Researcher: A tryptophan on a helix near the C-terminus stands out in this site, beside a stretch of beta sheet. It belongs to our target, a bacterial integron gene cassette protein.

The target sequence is MTRPISSIEATVLENAVRIGAVGNLSPETVASIRQLSVTATCKCGCATVWFGPKGDAAKGSIAAEACGTWNGVTIDIIVWCTDGQIVGLEVVGAGKVGLPDPTSVRSMEQWFQAP

The starting minibinder, 68 residues long, is SHEKRVAYREKLVMAMNAAENGEYEEAISIAKEQLELVAADLEKDPDNEFFQHYQGKFQMLLAFAQAN

Predicted complex (target, then binder):
């Protein structure tokens, strides 16, 4: 099961990388986000998606971390990379969570400063 | 995908949401419990970047919640 990354998935991923970068992704890798293919999804039904042939077995290090809002609830957003390639967009919340509003993406530091 | 990694992420989000709802004592309780657990994990695996990462996040959250 392989499909192109959706526009919303790509926007969340782009915003998370821009706002919550933990390491250095090349500009070329960031520019190619919209060309990623989803190769695996989470069995729980949350919005977590993986790119590349190994699914979640390919996670290496965290390239970006942010948080966002889904249905009024704050959720964690993690961008995984291996060998300079983005391999995952993971969302974590209390229970099954969907893809956050792309405009709600913030860093953890910004979250602490929000009213 | 380790059970501990999932548990730390879920607890972080639980504590963040408690703080957003003004439930600062609950957020403090969660953060303190998770800091004890992650300290034990780091004792066994001191260079683990995932455990170091979540230790930092819970420390920041605890400080935030205690200031309120």

Modeller: That tryptophan is the target's Trp111, and the binder faces the site with its first and third helices. Every structure and outcome here is computed rather than measured. Each round is compared with the current lead, initially the starting design.

Researcher: The binder's Leu61, in helix 3, rests against the target's Trp111 and Phe112. Does L61Y weaken or strengthen the grip?

Modeller: It is predicted to weaken it. No reliable binding arrangement emerges, perhaps because tyrosine's hydroxyl is hard to accommodate against those rings.

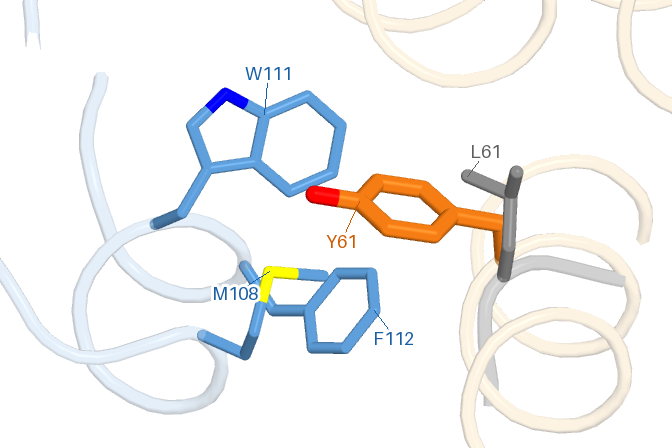
L61Y, overlaid on the earlier pose near the target's Trp111 and Phe112, with the old side chain gray, the new one orange and target residues blue. In every panel, a dashed line is a polar contact in that particular model; the text goes by what most predictions agree on, which may be fewer bonds.

Researcher: In binder helix 1, Val13 sits against the target's Ile75, Asp76 and Gly93. Does V13R tighten or loosen the complex?

Modeller: The modelled complex loosens, and its geometry becomes uncertain. Despite the nearby aspartate, arginine is probably too long for a spot this close to the target's backbone.

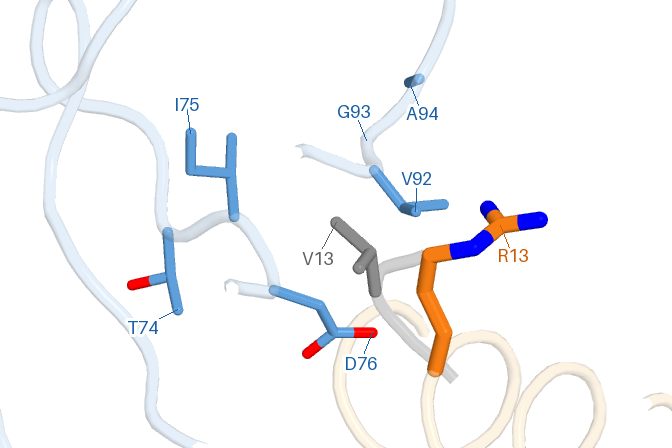
V13R near the target's Ile75, Asp76 and Gly93.

Researcher: What happens with E10A/L61F? The binder's Glu10 only grazes the target's Val92 and Gly93, while Leu61 meets Trp111 and Phe112.

Modeller: Predicted binding stays level, so the starting design remains the lead. Ala10 is just as peripheral, Phe61 touches the same rings, and the binder's Phe64 picks up the target's Pro115. A ring without a hydroxyl seems tolerable at 61, at least in this pairing.

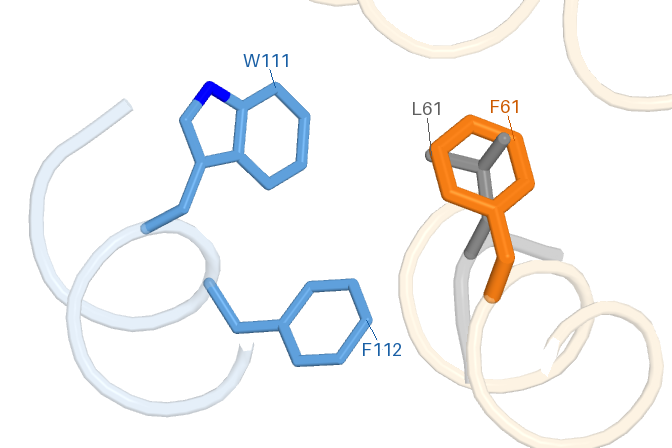
L61F beside the target's Trp111 and Phe112.

Researcher: The binder's Arg9 touches the target's Ile78 and Val92 and pairs with Glu90, but lies near the positive Lys59. Its Lys57 pairs with Glu65 and touches Met108. How does R9A/K57L affect the grip?

Modeller: It strengthens it greatly in the prediction, and this becomes the current lead. Ala9 keeps Val92, and Leu57 contacts both Met108 and Phe112. The binder's His2 now hydrogen-bonds to Glu90, its Arg5 bonds to the Gly60 backbone, and its Glu10 settles against Val92. Less repulsion and better hydrophobic packing may outweigh the lost salt bridges, though neither mutation can be credited separately.

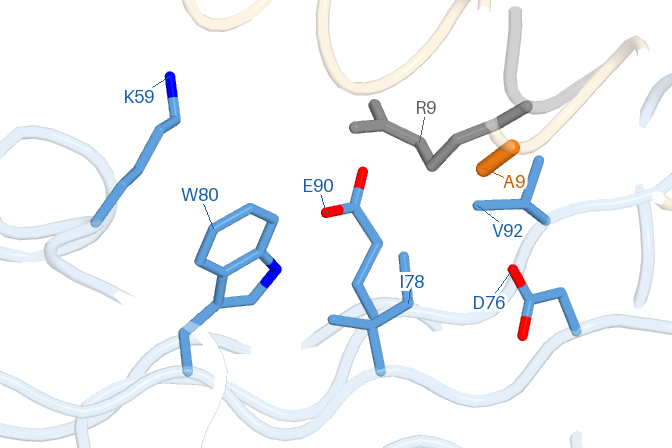
R9A among the target's Lys59, Ile78, Glu90 and Val92.

Researcher: The binder's Val6 brushes the target's Glu90 and Val92, and Leu61 still lies on the aromatic patch. What does V6L/L61K do to the complex?

Modeller: It loosens it sharply in the model, leaving no trustworthy pose. A charge against those rings is a plausible cause, but the larger residue at 6 could contribute.

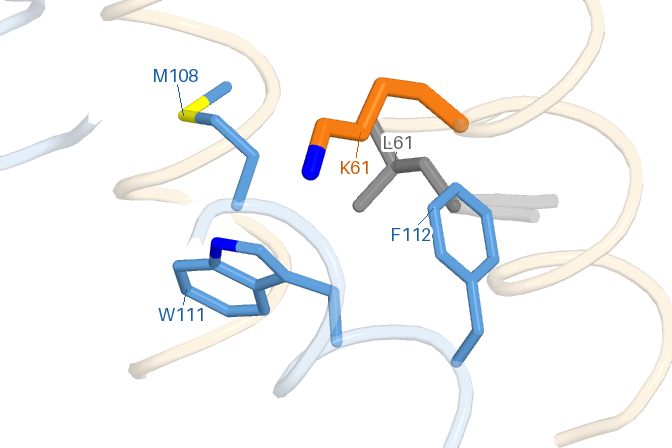
L61K near the target's Met108, Trp111 and Phe112.

Researcher: Met60, in binder helix 3, leans on the target's Phe112. What happens to binding with M60Q?

Modeller: Predicted binding improves, and M60Q joins the lead. Gln60 still leans on Phe112, so the contacts don't explain the gain. A polar tip may suit a partly exposed position.

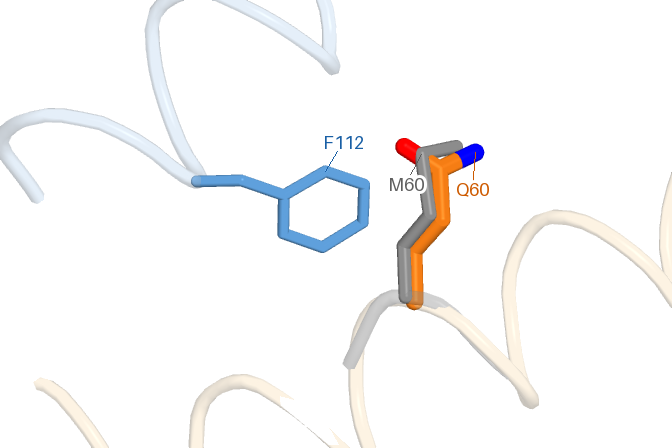
M60Q beside the target's Phe112.

Researcher: The binder's Met16 nestles among the target's Cys67, Met108 and Trp111. Is the grip weaker or stronger with M16S?

Modeller: Much weaker, by prediction, and the binder cannot be placed with confidence. A small, polar serine presumably leaves empty the hydrophobic space that methionine fills.

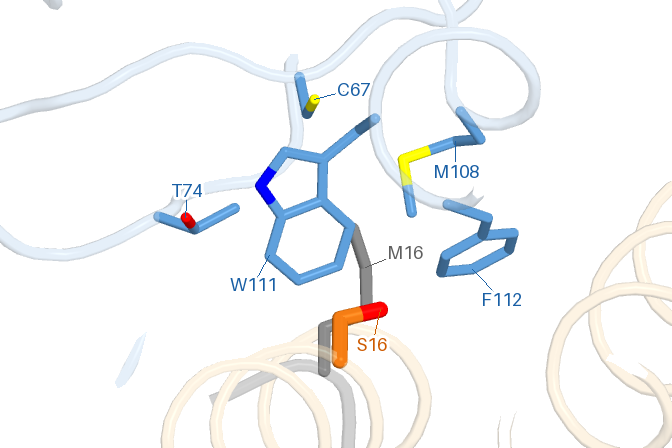
M16S among the target's Cys67, Met108 and Trp111.

Researcher: The binder's His2 touches the target's Trp80 and hydrogen-bonds to Glu90. Its Leu12 only skims Glu65, Asp76 and Met108. Does H2D/L12N tighten or loosen things?

Modeller: The computed complex is far looser. Asp2 gives up both partners and touches Lys59, while Asn12 stays marginal. The binder's Glu20 gains packing on Thr74, but its Val13 loses Ile75 and its Tyr54 stops packing on Glu65. An acid may be unwelcome near Glu90, although this round cannot apportion the loss.

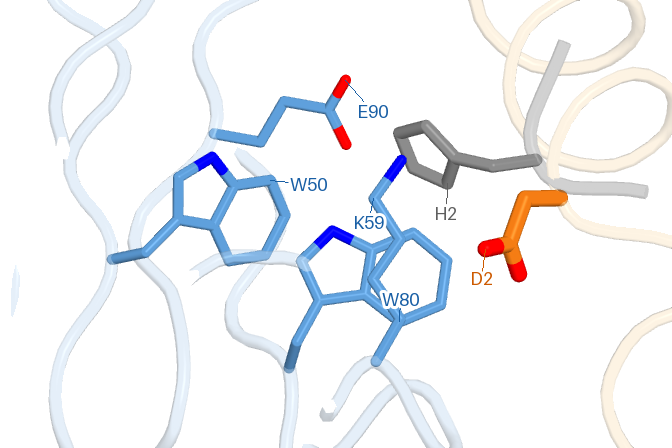
H2D near the target's Lys59, Trp80 and Glu90.

Researcher: Tyr54, in binder helix 3, hydrogen-bonds to the target's Glu65 and Asp76 and lies against Glu65. What follows from Y54R?

Modeller: Binding is expected to deteriorate. Arg54 forms salt bridges with both acids, but the packing on Glu65 goes, as does the contact between the binder's Ala19 and the target's Trp111. Tyrosine's rigid ring and hydroxyl apparently fit better than a flexible, complementary charge.

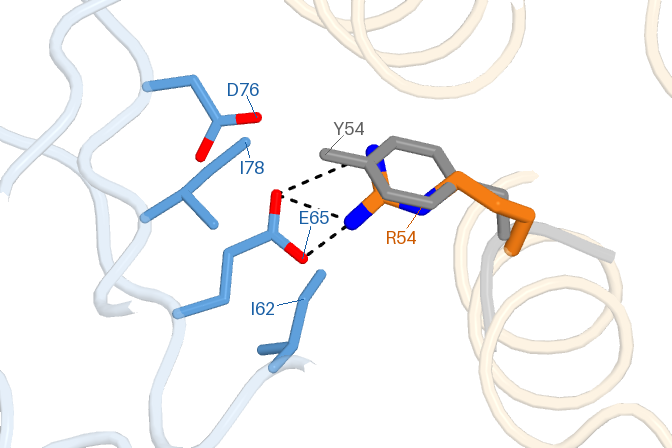
Y54R near the target's Glu65 and Asp76.

Researcher: What does L12N alone do to the grip, given that the binder's Leu12 hardly reaches the target's Glu65, Asp76 and Met108?

Modeller: The predicted grip weakens. Asn12 is equally marginal, but the binder's Leu57 loses the target's Phe112. Leucine may support the binder's own helices. The drop is smaller than with H2D/L12N, suggesting that Asp2 adds a cost there.

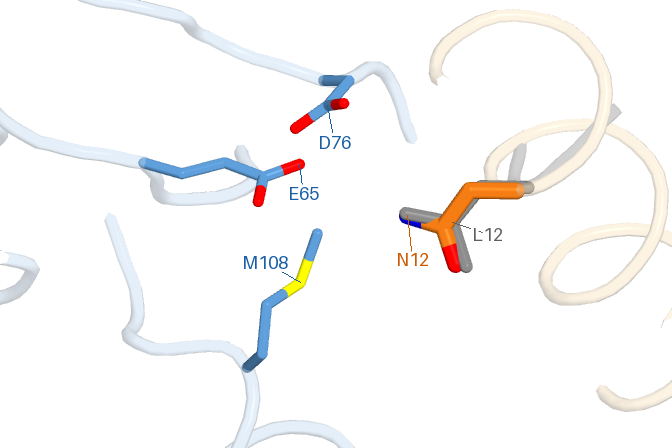
L12N near the target's Glu65, Asp76 and Met108.

Researcher: The binder's Ala9 contacts the target's Val92, and Leu57 contacts Met108 and Phe112. How does the complex respond to A9L/L57M?

Modeller: It loosens considerably in the model. Leu9 adds Ile78 and Met57 keeps the same partners, yet the binder's His2 and Arg5 lose their hydrogen bonds to Glu90 and Gly60, and its His53 leaves Val22. Bulk at 9 may prop helix 1 away from the sheet, but Met57 could share responsibility.

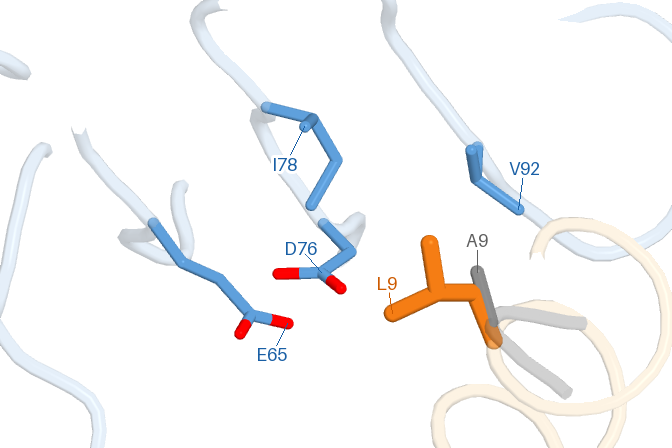
A9L near the target's Ile78 and Val92.

Researcher: The binder's Glu10 rests on the target's Val92, and Tyr54 bonds to Glu65 and Asp76. What happens to binding with E10D/Y54R?

Modeller: Predicted binding deteriorates badly. Asp10 scarcely reaches Val92, and Arg54 pairs only with Glu65. The binder's His2 loses its Glu90 bond, and its Ala19 loses Trp111. Since Y54R alone costs less, the shorter, less helix-friendly aspartate probably adds to the loss.

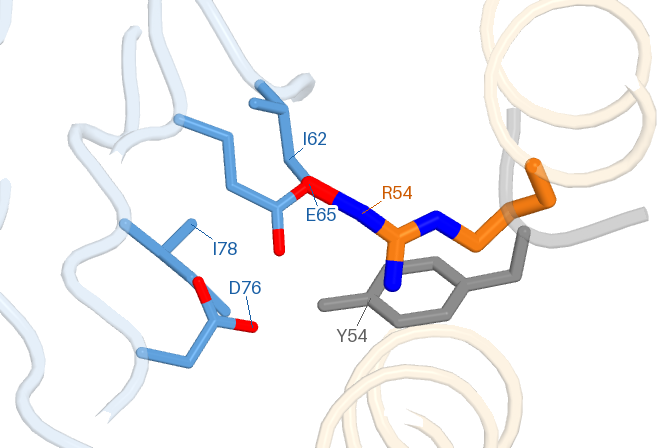
Y54R, from the E10D/Y54R variant, near the target's Glu65 and Asp76.

Researcher: Back at the binder's Leu12, on the fringe of the target's Glu65, Asp76 and Met108, does L12I weaken or strengthen the grip?

Modeller: It is computed to weaken it. Ile12 grazes only Asp76 and Met108, and the binder's His2 leaves the target's Trp80. Hydrophobicity alone seems insufficient. Both isoleucine and asparagine favor helices less than leucine does, which could explain both results.

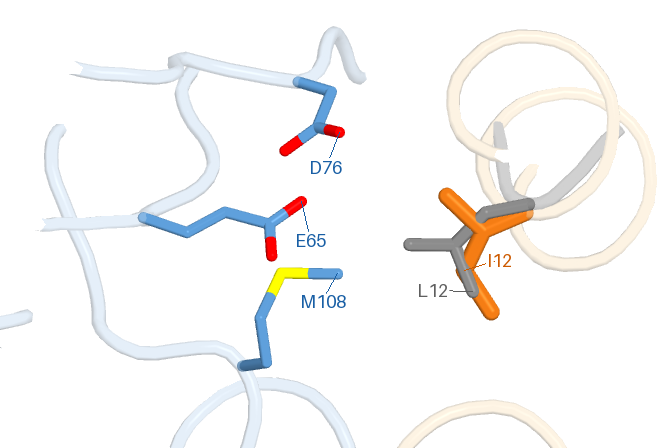
L12I near the target's Glu65, Asp76 and Met108.

Researcher: The binder's His2 meets the target's Trp80 and Glu90, and Gln60 meets Phe112. Is the complex tighter or looser with H2Y/Q60K?

Modeller: Looser, according to the prediction. Tyr2 keeps the Glu90 bond but trades Trp80 for Trp50 and Lys59. Lys60 retains Phe112 and adds a salt bridge to Glu109, while the binder's Tyr54 stops packing on Glu65. The lost packing may matter, but the cause isn't isolated.

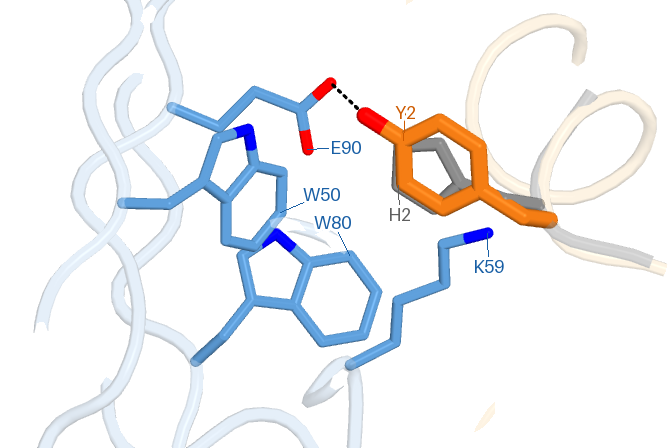
H2Y among the target's Trp50, Lys59, Trp80 and Glu90.

Researcher: The binder's Leu57 lies against the target's Met108 and Phe112. What does L57E mean for binding?

Modeller: Binding is predicted to deteriorate. Glu57 keeps Met108, loses Phe112 and sits near the target's negative Glu65. The binder's His53 shifts its packing from Val22 to Glu65, its Tyr54 loses packing on Glu65, and its Leu61 leaves Trp111. Repulsion and poorer hydrophobic cover are the likely reasons.

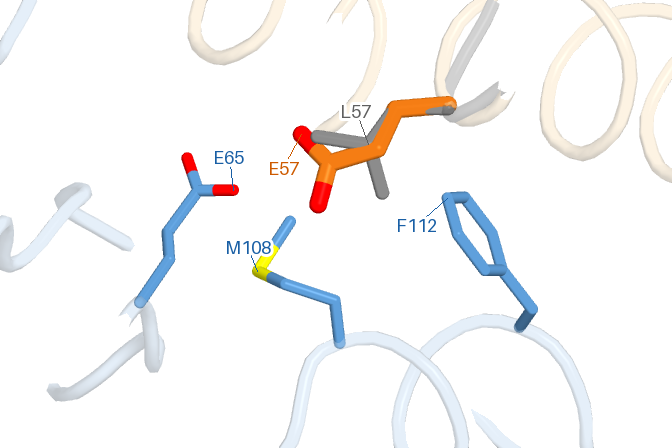
L57E near the target's Glu65, Met108 and Phe112.

Researcher: The binder's Asn17 hydrogen-bonds to the backbone of the target's Thr74, and Tyr54 to Glu65 and Asp76. How is the grip with N17R/Y54R?

Modeller: It is expected to be far weaker. Arg17 loses the backbone bond and merely brushes Ala94, while Arg54 pairs with both acids. The binder's His2, Arg5 and Ala19 also let go of Trp80, Gly60 and Trp111, respectively. The loss exceeds that of Y54R alone, suggesting that asparagine's short reach to the strand matters.

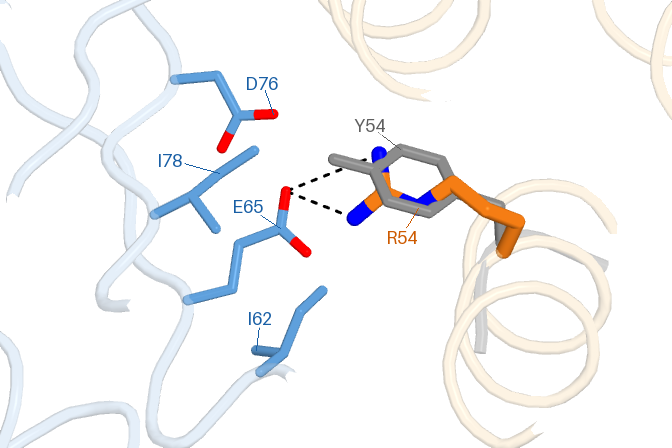
Y54R, from the N17R/Y54R variant, near the target's Glu65 and Asp76.

Researcher: The binder's His53 touches the target's Val22 and hydrogen-bonds to Glu65. Its Phe64 covers Trp111, Phe112 and Pro115. Does H53R/F64L tighten or loosen the complex?

Modeller: The modelled complex tightens, making this the current lead. Arg53 keeps Val22, lies along Glu65 and forms a salt bridge with it. Leu64 retains Phe112 and Pro115 but not Trp111, and the binder's Asn17 gains packing on Thr74. Pairing with Glu65 while keeping Tyr54 may help, though the two mutations aren't separated.

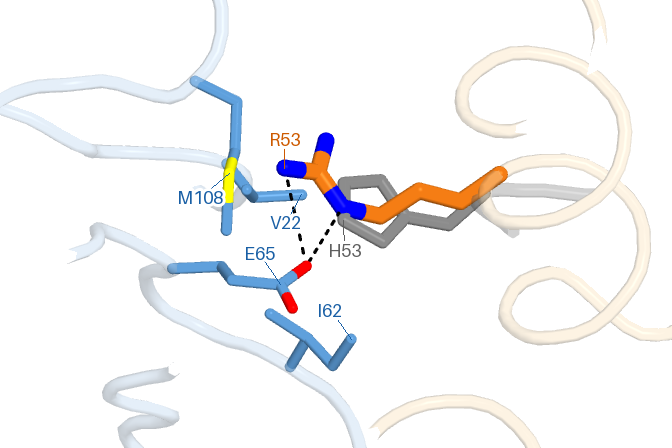
H53R near the target's Val22 and Glu65.

Researcher: The binder's Gln60 rests on the target's Phe112. What happens to binding with Q60R?

Modeller: Predicted binding stays level, so the lead keeps glutamine. Arg60 holds Phe112 and adds a salt bridge to Glu109, which may be too exposed to water to contribute much.

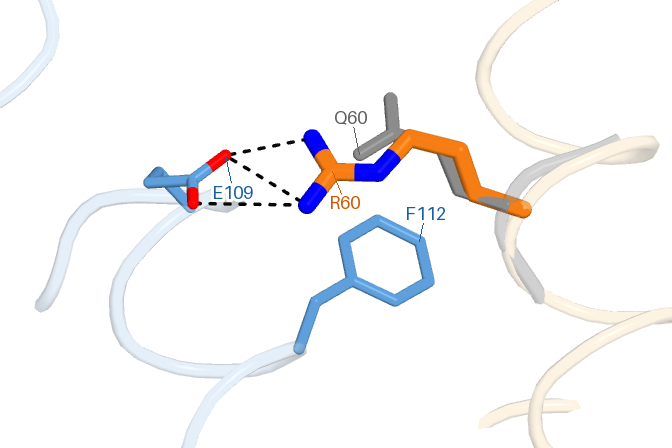
Q60R near the target's Glu109 and Phe112.

Researcher: Which design comes out best overall?

Modeller: The one carrying R9A/H53R/K57L/M60Q/F64L. Its interface is modelled confidently, and it is predicted to bind far better than the start.

Its sequence is SHEKRVAYAEKLVMAMNAAENGEYEEAISIAKEQLELVAADLEKDPDNEFFQRYQGLFQQLLALAQAN

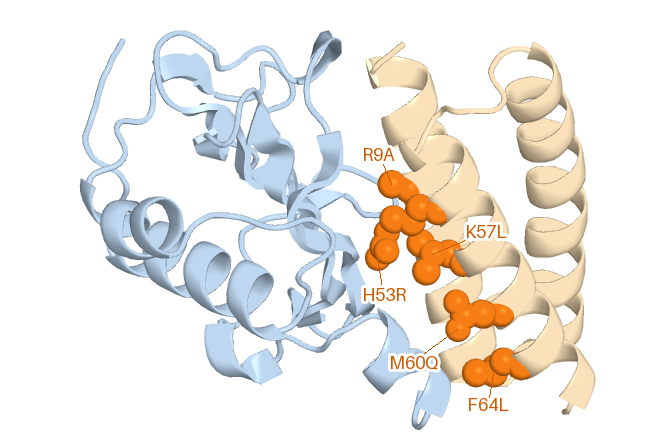
The final complex, with the target pale blue, the binder pale orange and side chains that differ from the start shown as orange spheres.

Researcher: So what does this target want from a binder?

Modeller: The predictions favor hydrophobic cover for the target's Met108, Trp111 and Phe112, supplied by the binder's Met16 and leucines at 57, 61 and 64. Neighboring position 60 does well with polar glutamine or arginine. Against the sheet, they favor the compact Ala9 and Val13, with Leu12 as likely support.

The favored polar contacts are specific. The binder's Arg53 pairs with the target's Glu65, and its Tyr54 bonds to Glu65 and Asp76. Its Asn17 reaches the Thr74 backbone, while its Glu20, never varied, bonds to Thr74 and Trp111. At the start of helix 1, His2 and Arg5 lie on the target's Trp80 and bond to Glu90 and the backbone, respectively.

The predictions argue against shrinking Met16, putting arginine at 13, 17 or 54, or placing an acid at 57. Tyrosine at 61 is also disfavored. So, less certainly, are lysine at 61, bulk at 9 and aspartate at 2 or 10. Above all, avoid trading a well-fitted side chain for a salt bridge on charge alone.